# An antibody against an Amphi-Trp domain, side chain by side chain

We begin with an antibody Fv that sits across a helix and the neighbouring loops of its target, an Amphi-Trp domain-containing protein from Fundidesulfovibrio.

Here is the target sequence, which may be one domain of the protein: MSDKTVLLDVEETMLRYDAAVALRKLADDLAQGTLPSAEGGVAVGETLKVEMKGKVKPKDAGVKGSLKVELSWRT

And here is the starting design: VH: EVQLVQSGAEVKKPGSSVKVSCKASGGTSRNYVISWVRQAPGQGLEWMGGILMIFGRANYAQKFQGRVTITADESTSTAYMELSSLRSEDTAVYYCARHLYFLPLINSWGQGTLVTVSS VL: NFMLTQPHSVSESPGKTVTISCTRSSGSIEYYGVYWYQQRPGSAPTTVIYRESGRLSGVPDRFSGSIDSSSNSASLTISGLKTEDEADYYCQSGDTRTDLIVFGGGTKLTVL

Predicted complex (target, then binder):
């Protein structure tokens, strides 16, 4: 049980609008119940644990914000 | 900064095949697509298909289904486009282009590969 | 399937403003997104990344983009036209459900 397969690994700078488009694609995949993989899709569980965390804090002369979303499941 | 470098120009006879390579370098994301876009002389840009590099999964524009094969070697970050049963109408510059799986914004273009189909 | 329709050509004088339209035939252009590319003669396309309200670093301020949801169209606006802006401009959109990519037919911009 020590091996894992990476399905998604993205780190990009993009406009806020483009990030929204990317998230819509992920939402469409989630609604279809599969994520892309080498042998077709990997099934997503019918029930998900959902964690959403948003933060803002002062940094230097401005503000740093983040929004994190974690979805986990068993099948 | 992502860079895409394509193989050199080709001259082909009708009925033959051509295989163009595209090597990607740079970037931090693993879930990216190499798409293939052609441009015939004096014409616009036409998407042919693309491949999700991490999994080697290709999809094709309906117009090219059955004549184009797109493959990948993730270990060398290289995609290949093979077009078969060449006709004179296939004379074009063939570009590779990189975008993310979930965002079809092309953020890097290859330099282009001229393929000339003549008898 | 969907199509993106652009005017074949537009022209305007240096220093003036020009707008290039791109209309999506089906599916919301706002939902699926729209992207713009500039191609100078003899060169590969380059990305001119604009959407409503933003641009990426390194693109001149005089380039801007907008979306009109009621007409299902996007526009690329170039103000303060320079002779170096003379190029072909393509819009592009996709279908995130089918992973298709579609280009508009292209617009030739002539700067007199």
């Amino acid at each position: 049980m020590s091996d894992k397969t990476v399905l998604l690994d993205v780190e990009e700078t993009m406009l806020r609008y483009d990030a929204a488009v990317a998230l819509r694609k992920l939402a469409d995949d989630l609604a279809q119940g599969t994520l892309p993989s080498a042998e077709g899709g990997v099934a997503v569980g019918e029930t998900l644990k959902v964690e959403m965390k948003g933060k803002v804090k002062p940094k230097d002369a401005g503000v740093k914000g983040s929004l994190k979303v974690e979805l986990s499941w068993r099948t | 900064e992502v860079q895409l470098v394509q193989s050199g120009a080709e001259v082909k006879k009708p009925g033959s095949s051509v295989k163009v390579s595209c090597k990607a370098s740079g970037g931090t994301s693993r879930n990216y697509v190499i798409s293939w876009v052609r441009q015939a002389p004096g014409q616009g840009l036409e998407w042919m298909g693309g491949i999700l590099m991490i999994f080697g999964r290709a999809n094709y524009a309906q117009k090219f289904q059955g004549r184009v094969t797109i493959t990948a070697d993730e270990s060398t970050s290289t995609a290949y486009m093979e077009l078969s049963s060449l006709r004179s109408e296939d004379t074009a510059v063939y570009y590779c282009a990189r975008h993310l799986y979930f965002l079809p914004l092309i953020n890097s273009w290859g330099q282009g590969t001229l393929v000339t189909v003549s008898s | 399937n969907f199509m993106l329709t652009q005017p074949h050509s537009v022209s305007e004088s240096p220093g003036k403003t020009v707008t290039i339209s791109c209309t999506r035939s089906s599916g919301s252009i706002e939902y699926y997104g729209v992207y713009w590319y500039q191609q100078r003669p003899g060169s590969a396309p380059t990305t001119v990344i604009y959407r409503e309200s933003g641009r990426l670093s390194g693109v001149p301020d005089r380039f801007s983009g907008s979306i009109d949801s009621s007409s299902n169209s996007a526009s690329l606006t170039i103000s303060g036209l320079k002779t170096e802006d003379e190029a072909d401009y393509y819009c592009q959109s996709g279908d995130t459900r089918t992973d298709l990519i579609v280009f508009g037919g292209g617009t030739k911009l002539t700067v007199l």

Every structure we discuss is a computer prediction, and every outcome is calculated from its interface rather than measured. Numbering runs sequentially along each chain, and I label the antibody's residues heavy or light.

Heavy CDR1 follows the target's loop from Leu7 to Glu12, while heavy CDR2 rests on another loop around Pro36. Heavy CDR3 lies in the middle, touching both loops and the helix. The light chain meets that helix at the target's Tyr17, Arg24, Lys25 and Asp28.

Each design is made from, and compared with, the best one so far, which I call the reference. For now, that is the starting design.

## Heavy CDR3 and the target helix

The first design combines heavy Y101K with light L56F. Heavy Tyr101 hydrogen-bonds to the target's Lys25 and Asp29 and leans on Lys25 and Pro36, while light Leu56 makes no lasting contact. Scoring the pair suggests poorer binding, so we keep the reference. The model cannot place this variant reliably, but a lysine would lose the ring's packing and put a positive charge beside target Lys25, a plausible cost.

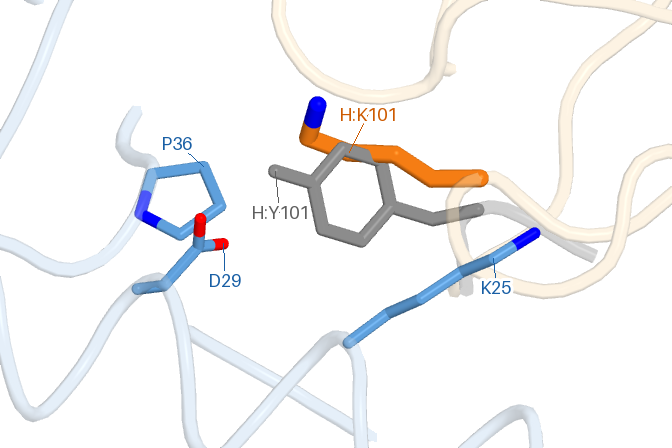
Heavy Y101K is shown with target Lys25, Asp29 and Pro36, the old side chain in gray, the new in orange and the target's residues in blue. Only one of the repeated predictions is pictured each time, with dashes for its possible hydrogen bonds; the description keeps to bonds found in a majority of the models.

Next comes light Y31K alone. Light Tyr31 lies against target Arg24, bonds to it through the backbone, and also hydrogen-bonds to target Asp28. Honestly, the mutant looks like a wash in the prediction, and we leave it behind. Its pose is too uncertain to tell us whether the lysine reaches Asp28.

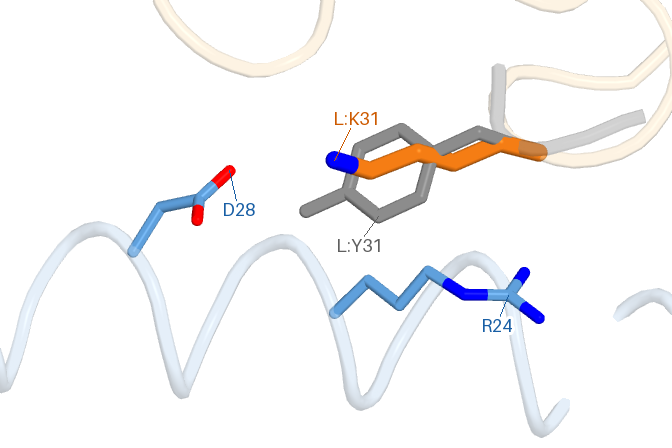
Light Y31K appears beside target Arg24 and Asp28.

Now take heavy F102W with light G33L. Heavy Phe102 sits in a pocket formed by the target's Leu8, Val10, Ala22 and Lys25, and light Gly33 grazes its Tyr17 and Val21. Relative to the reference, the pair is predicted to be detrimental to binding, and is dropped. No dependable pose emerges. Both replacements add bulk, so crowding is possible at either site.

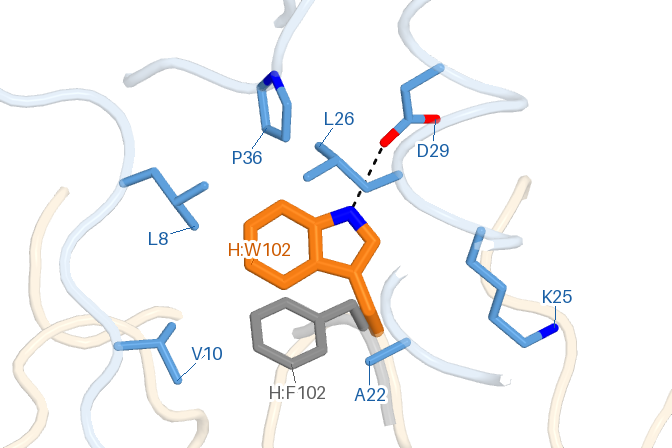
Heavy F102W is drawn among target Leu8, Val10, Ala22, Lys25, Leu26, Asp29 and Pro36.

Heavy L100N/Y101V changes two neighbours: the leucine resting on target Val10 and Glu12, and the tyrosine bonded to target Lys25 and Asp29. This variant's engagement with the target is expected to fade, so the reference stands. We have no trustworthy pose, but valine cannot make the tyrosine's side-chain hydrogen bonds, and asparagine offers less greasy surface than leucine. Either could matter.

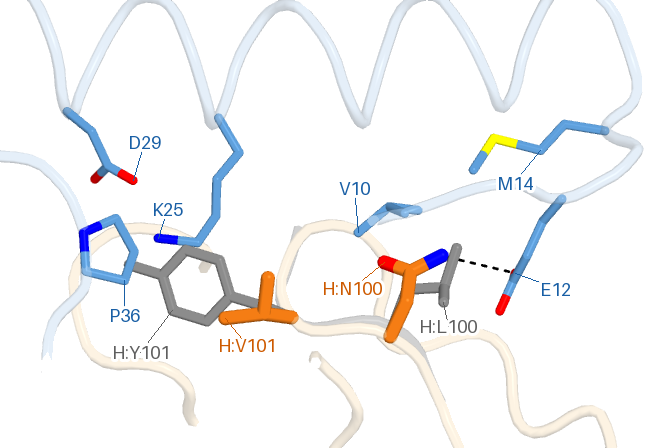
Heavy L100N/Y101V is shown with target Val10, Glu12, Met14, Lys25, Asp29 and Pro36.

## The flanking loops and the helix surface

Consider heavy R30H with light Y31Q. Heavy Arg30 touches target Asp9 and pairs with it backbone to backbone, and light Tyr31 holds target Arg24 and Asp28. With these introduced, predicted affinity holds about steady, and the reference stays. The histidine has no persistent contact, while the glutamine keeps Arg24 but misses Asp28. Heavy Ser29 and Arg57 also come away from target Val10 and Gly40, respectively. These contacts apparently carry little weight.

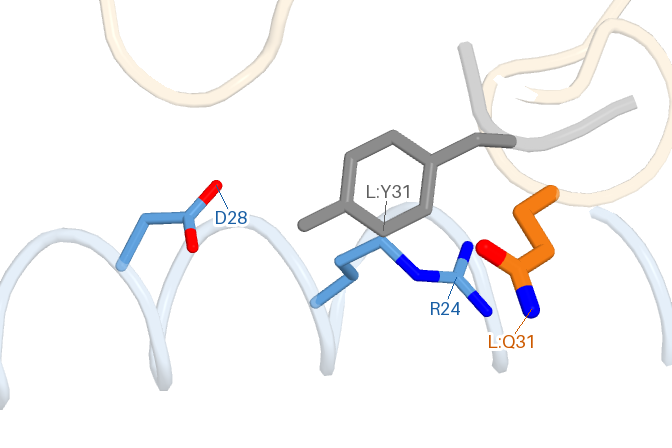
Light Y31Q is pictured with target Arg24 and Asp28.

The next design joins heavy F55E to light I29D/S53T. Heavy Phe55 covers the target's Leu7, Pro36, Ser37 and Ala38, light Ile29 brushes its Tyr17, and light Ser53 has no regular partner. As for modelled binding, it is essentially unaffected, and we keep none of them. The glutamate lies against target Pro36 and Gly40, and the light replacements add no contact.

Elsewhere, heavy Arg57 loses target Gly40, and light Thr96 its bond to target Asp28. Two gains may compensate: heavy Ile54 reaches target Ala38, and light Tyr35 bonds to target Asp18.

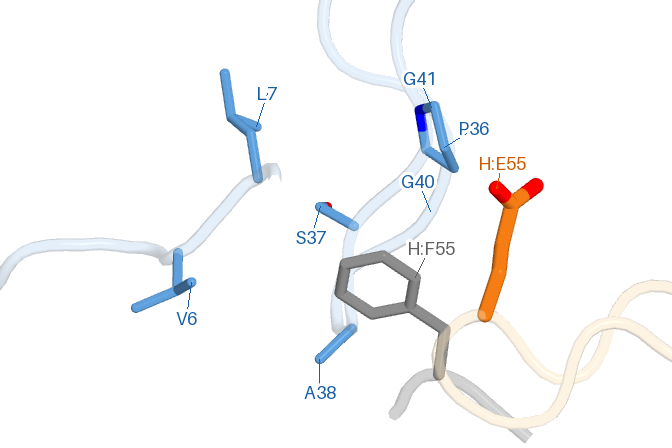
Heavy F55E appears with target Val6, Leu7, Pro36, Ser37, Ala38, Gly40 and Gly41.

Now we have heavy L103K with light R51I/T96K. Heavy Leu103 nestles against the target's Met14, Asp18 and Val21. Light Arg51 skims target Leu15, and light Thr96 hydrogen-bonds to target Lys25 and Asp28. Scoring this combination suggests weaker binding, so it is discarded. Without a reliable pose, I can only infer that one lysine dislikes a partly hydrophobic patch, or that the other is repelled by target Lys25.

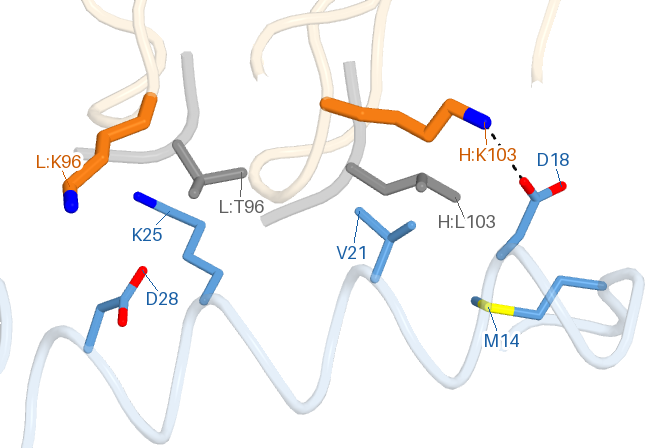
Heavy L103K and light T96K are drawn with target Met14, Asp18, Val21, Lys25 and Asp28.

Light Y31D/R55F replaces the tyrosine at target Arg24 and Asp28, along with an arginine that just reaches target Leu15. Frankly, the computed result looks like a draw, and the reference remains. The aspartate keeps the Arg24 contacts without forming a salt bridge, and the Asp28 bond goes. The phenylalanine finds no stable partner, and heavy CDR1 loses some packing on target Asp9 and Val10. Perhaps light position 31 is forgiving because a backbone bond needs no particular side chain.

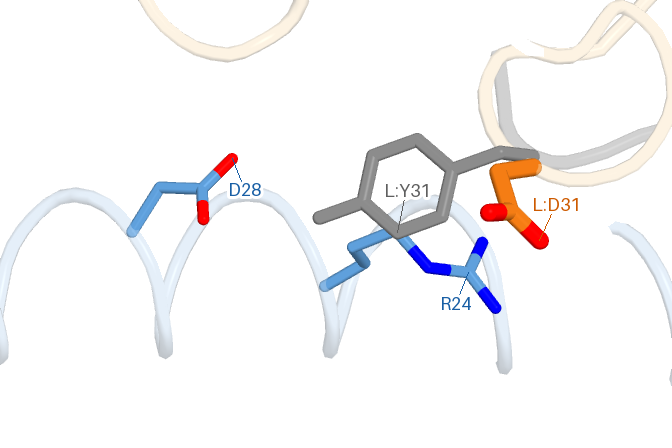
Light Y31D is shown next to target Arg24 and Asp28.

Heavy R57G removes a side chain that rests on target Gly40. Against the reference, it is predicted to be neutral for binding, and is not retained. The glycine makes no lasting contact, and heavy Arg30 stops packing against target Asp9. Since this replacement comes alone, we can reasonably infer that heavy Arg57 contributes little here.

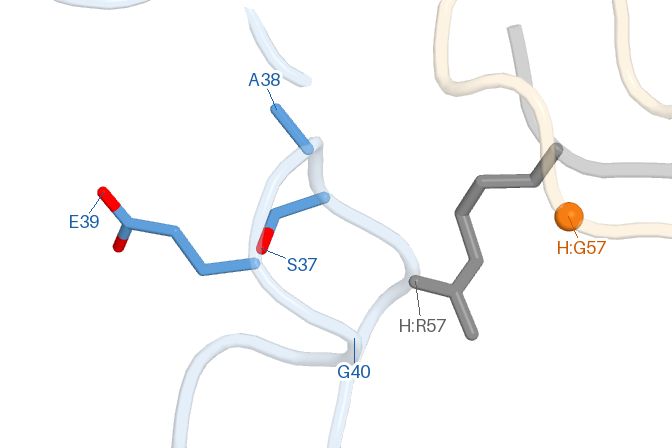
Heavy R57G is pictured with target Ser37, Ala38, Glu39 and Gly40.

Then there is heavy N107D with light I101V. Heavy Asn107 only grazes target Glu12, and light Ile101 has no consistent contact. The variant's modelled engagement remains steady, so the reference does too. Neither new residue holds the target, which may explain the indifference, although heavy Arg57 now touches target Pro36 and light Tyr50 touches target Leu15.

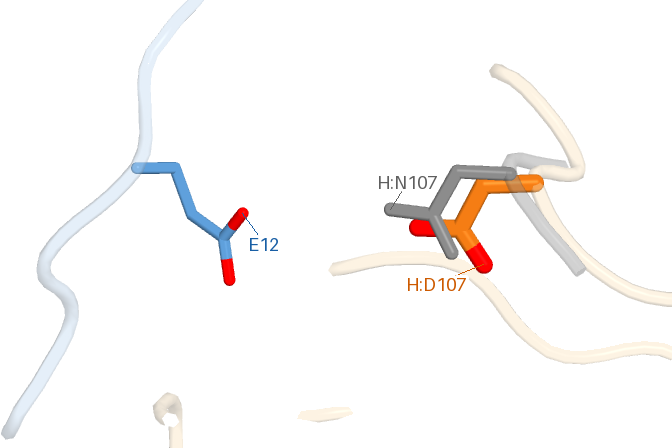
Heavy N107D appears with target Glu12.

Take heavy S29R with light Y31V. Heavy Ser29 touches target Val10 and hydrogen-bonds to Glu12 and the backbone of Glu11, while light Tyr31 meets target Arg24 and Asp28. With both replacements in place, computed affinity is about level, and we keep neither. The pose is unresolved, so contacts cannot explain this tolerance.

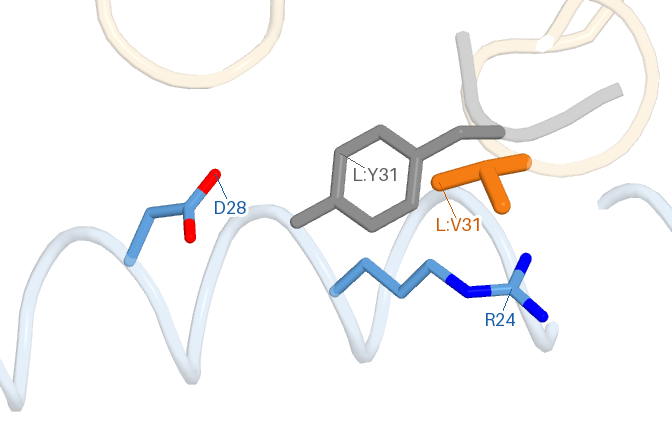
Light Y31V is drawn beside target Arg24 and Asp28.

## The pocket and the helix beside it

We return to the pocket with heavy F102Y/I106V and light L56P. Of the old residues, only heavy Phe102 consistently touches the target, at Leu8, Val10, Ala22 and Lys25. On the matter of this trio, predicted binding is about unchanged, and the reference stays. Tyrosine preserves the ring, which may be enough, but there is no firm pose to check.

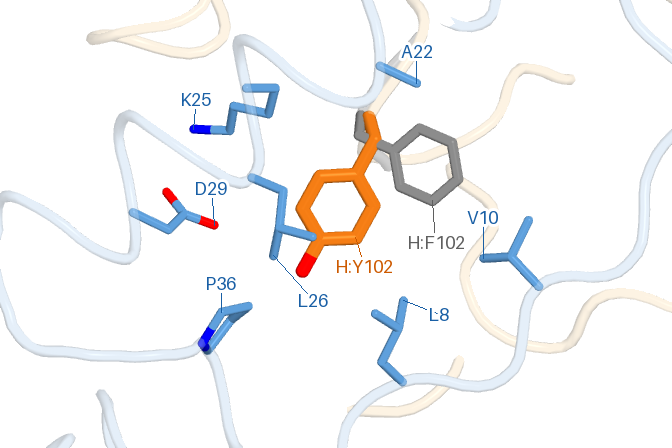
Heavy F102Y is shown among target Leu8, Val10, Ala22, Lys25, Leu26, Asp29 and Pro36.

Next is heavy L100D/Y101T with light Y31F. The old heavy pair contacts the target's Val10, Glu12, Lys25, Asp29 and Pro36, and the light tyrosine its Arg24 and Asp28. Scoring the three suggests poorer binding, and they are set aside. The placement is again uncertain. An aspartate might repel target Glu12, and threonine is probably too short to stand in for heavy Tyr101.

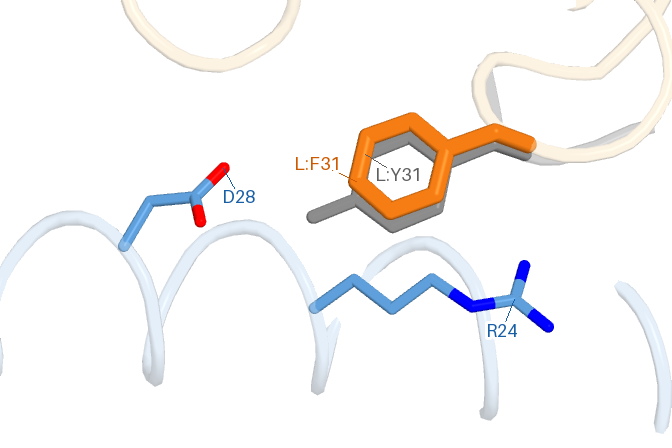
Light Y31F, with the variant laid onto the reference's pose, appears beside target Arg24 and Asp28.

Now consider heavy L105R with light Y31W/T96G. Heavy Leu105 hardly reaches target Asp18. Light Tyr31 bonds to target Arg24 and Asp28, and light Thr96 to target Lys25 and Asp28. Honestly, this mutant looks like a large improvement in predicted binding, and it becomes the reference.

Heavy Arg105 forms a salt bridge with target Asp18. Light Trp31 lies on target Arg24 and bonds to Asp28, while light Gly96 only skims the helix. Light Glu30 gains a backbone bond to target Arg24, and light Tyr35 packs against target Tyr17 and bonds to Asp18. The heavy chain gives up some packing at target Asp9, Met14 and Gly40. The new charge pair is an attractive explanation, but the replacements arrive together, so none can claim the credit.

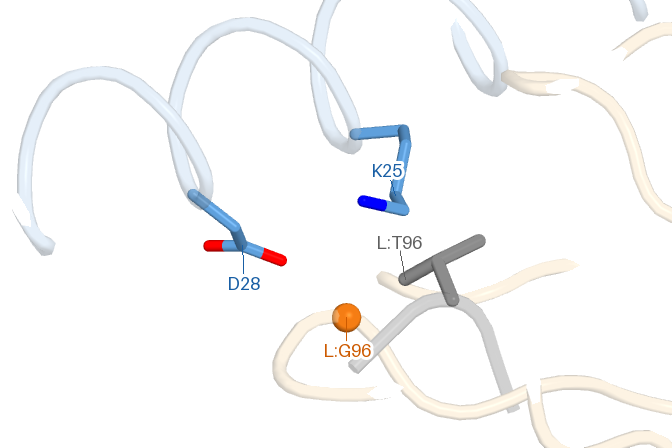
Light T96G is pictured with target Lys25 and Asp28.

On this background comes heavy L100S/F102Y with light W31Y. Heavy Leu100 now rests on target Glu12, heavy Phe102 occupies the pocket, and light Trp31 holds target Arg24 and Asp28. Relative to the reference, this set is expected to harm binding, and is not carried forward.

The serine scarcely touches target Glu12. Heavy Tyr102 keeps the pocket contacts and adds target Leu26, and light Tyr31 resumes its original contacts. Some heavy-chain packing appears elsewhere, but heavy Ser29 loses its bond to target Glu12, and light Tyr35 loses its packing on target Tyr17 and its bond to Asp18. Those losses may outweigh the gains, though we cannot blame one replacement.

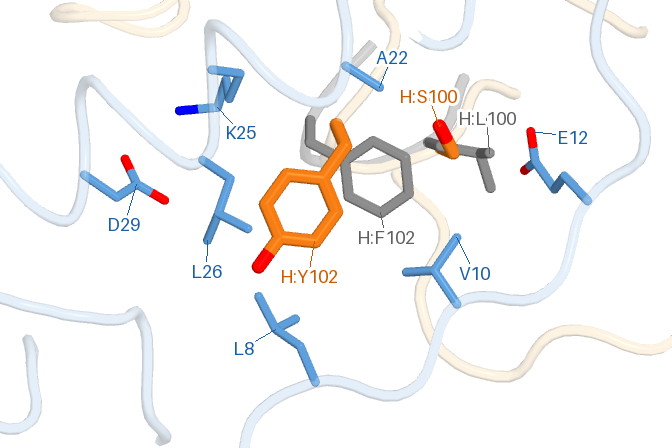
Heavy L100S/F102Y is drawn with target Leu8, Val10, Glu12, Ala22, Lys25, Leu26 and Asp29.

Heavy F102L, alone, removes the ring that touches the target's Leu8, Val10, Ala22 and Lys25. The variant's engagement with the target is predicted to intensify, and it becomes the reference. Leucine trades target Val10 for Leu26 and keeps the other partners. Heavy Arg57 regains target Gly40, and light Asp99 recovers a salt bridge with target Lys25. A smaller, branched side chain probably settles into this pocket more easily than the aromatic ones.

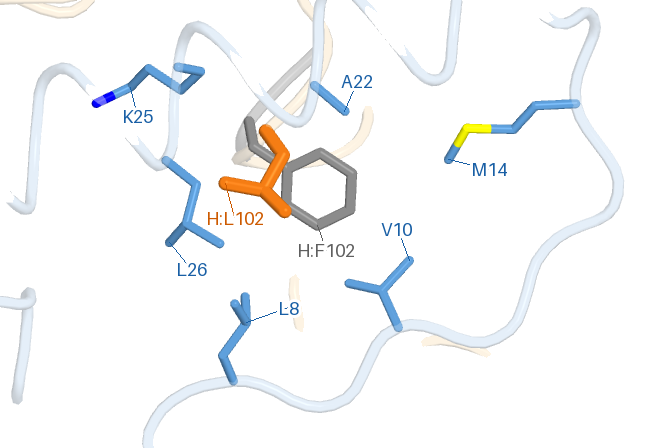
Heavy F102L appears among target Leu8, Val10, Met14, Ala22, Lys25 and Leu26.

Light Y32N/R51P replaces a tyrosine that brushes target Val21 and Asp28, and an arginine that now has no stable contact. With this pair introduced, predicted affinity rises, and both are kept. Light Asn32 merely grazes target Val21, but light Pro51 sits against target Tyr17. Heavy Leu103 picks up target Met14 and Ala22, and light Tyr50 reaches target Leu15, while light Tyr35 loses packing on target Asp18. Proline often stacks well on aromatic rings, which may help, though the two effects are not separated.

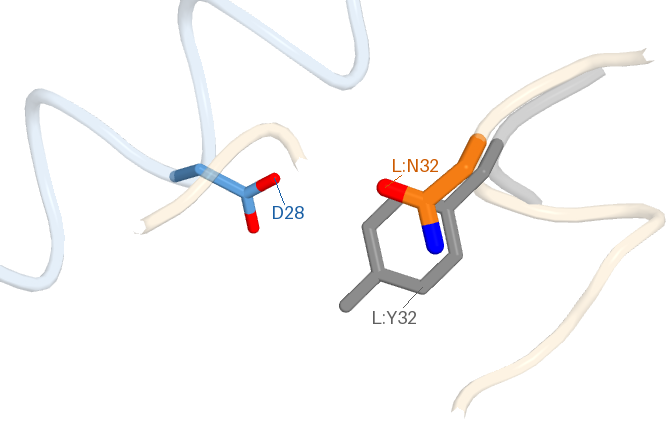
Light Y32N is shown with target Asp28.

## The interface as a whole

That design is the best overall, with a confidently modelled interface and far better predicted binding than the start. It carries heavy F102L/L105R and light Y31W/Y32N/R51P/T96G.

Here is its sequence: VH: EVQLVQSGAEVKKPGSSVKVSCKASGGTSRNYVISWVRQAPGQGLEWMGGILMIFGRANYAQKFQGRVTITADESTSTAYMELSSLRSEDTAVYYCARHLYLLPRINSWGQGTLVTVSS VL: NFMLTQPHSVSESPGKTVTISCTRSSGSIEWNGVYWYQQRPGSAPTTVIYPESGRLSGVPDRFSGSIDSSSNSASLTISGLKTEDEADYYCQSGDGRTDLIVFGGGTKLTVL

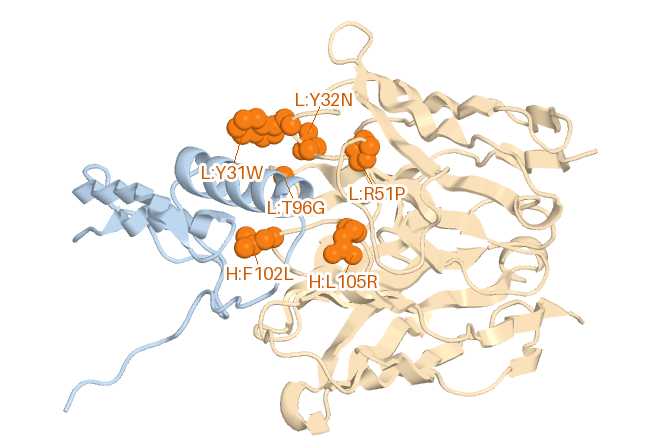
The whole final complex shows the target in pale blue, the binder in pale orange and the side chains that differ from the start as orange spheres.

So what does this target want? The predictions favor a largely hydrophobic heavy CDR3: Leu100 against target Glu12, Tyr101 bonding to target Lys25 and Asp29, Leu102 in the pocket, and Leu103 over target Met14 and Val21. Leucine at heavy 102 is the only gain isolated by a single replacement.

Around that core, they favor a combination: a positive charge at heavy 105 facing target Asp18, tryptophan at light 31 across target Arg24 and Asp28, proline at light 51 against target Tyr17, and smaller residues at light 32 and 96. Light Tyr35 and Tyr50 add hydrogen bonds to target Asp18, and acidic light Asp99 pairs with target Lys25. Heavy 55 and 57 appear tolerant, and light 31 accepts several side chains.

The predictions argue against small polar residues at heavy 100, losing the tyrosine at heavy 101, tryptophan at heavy 102 and lysine at heavy 103. Each warning comes from designs with several replacements, so hold it loosely. Together, they favor keeping the core snug and uncharged, with charges placed where the target offers an opposite one.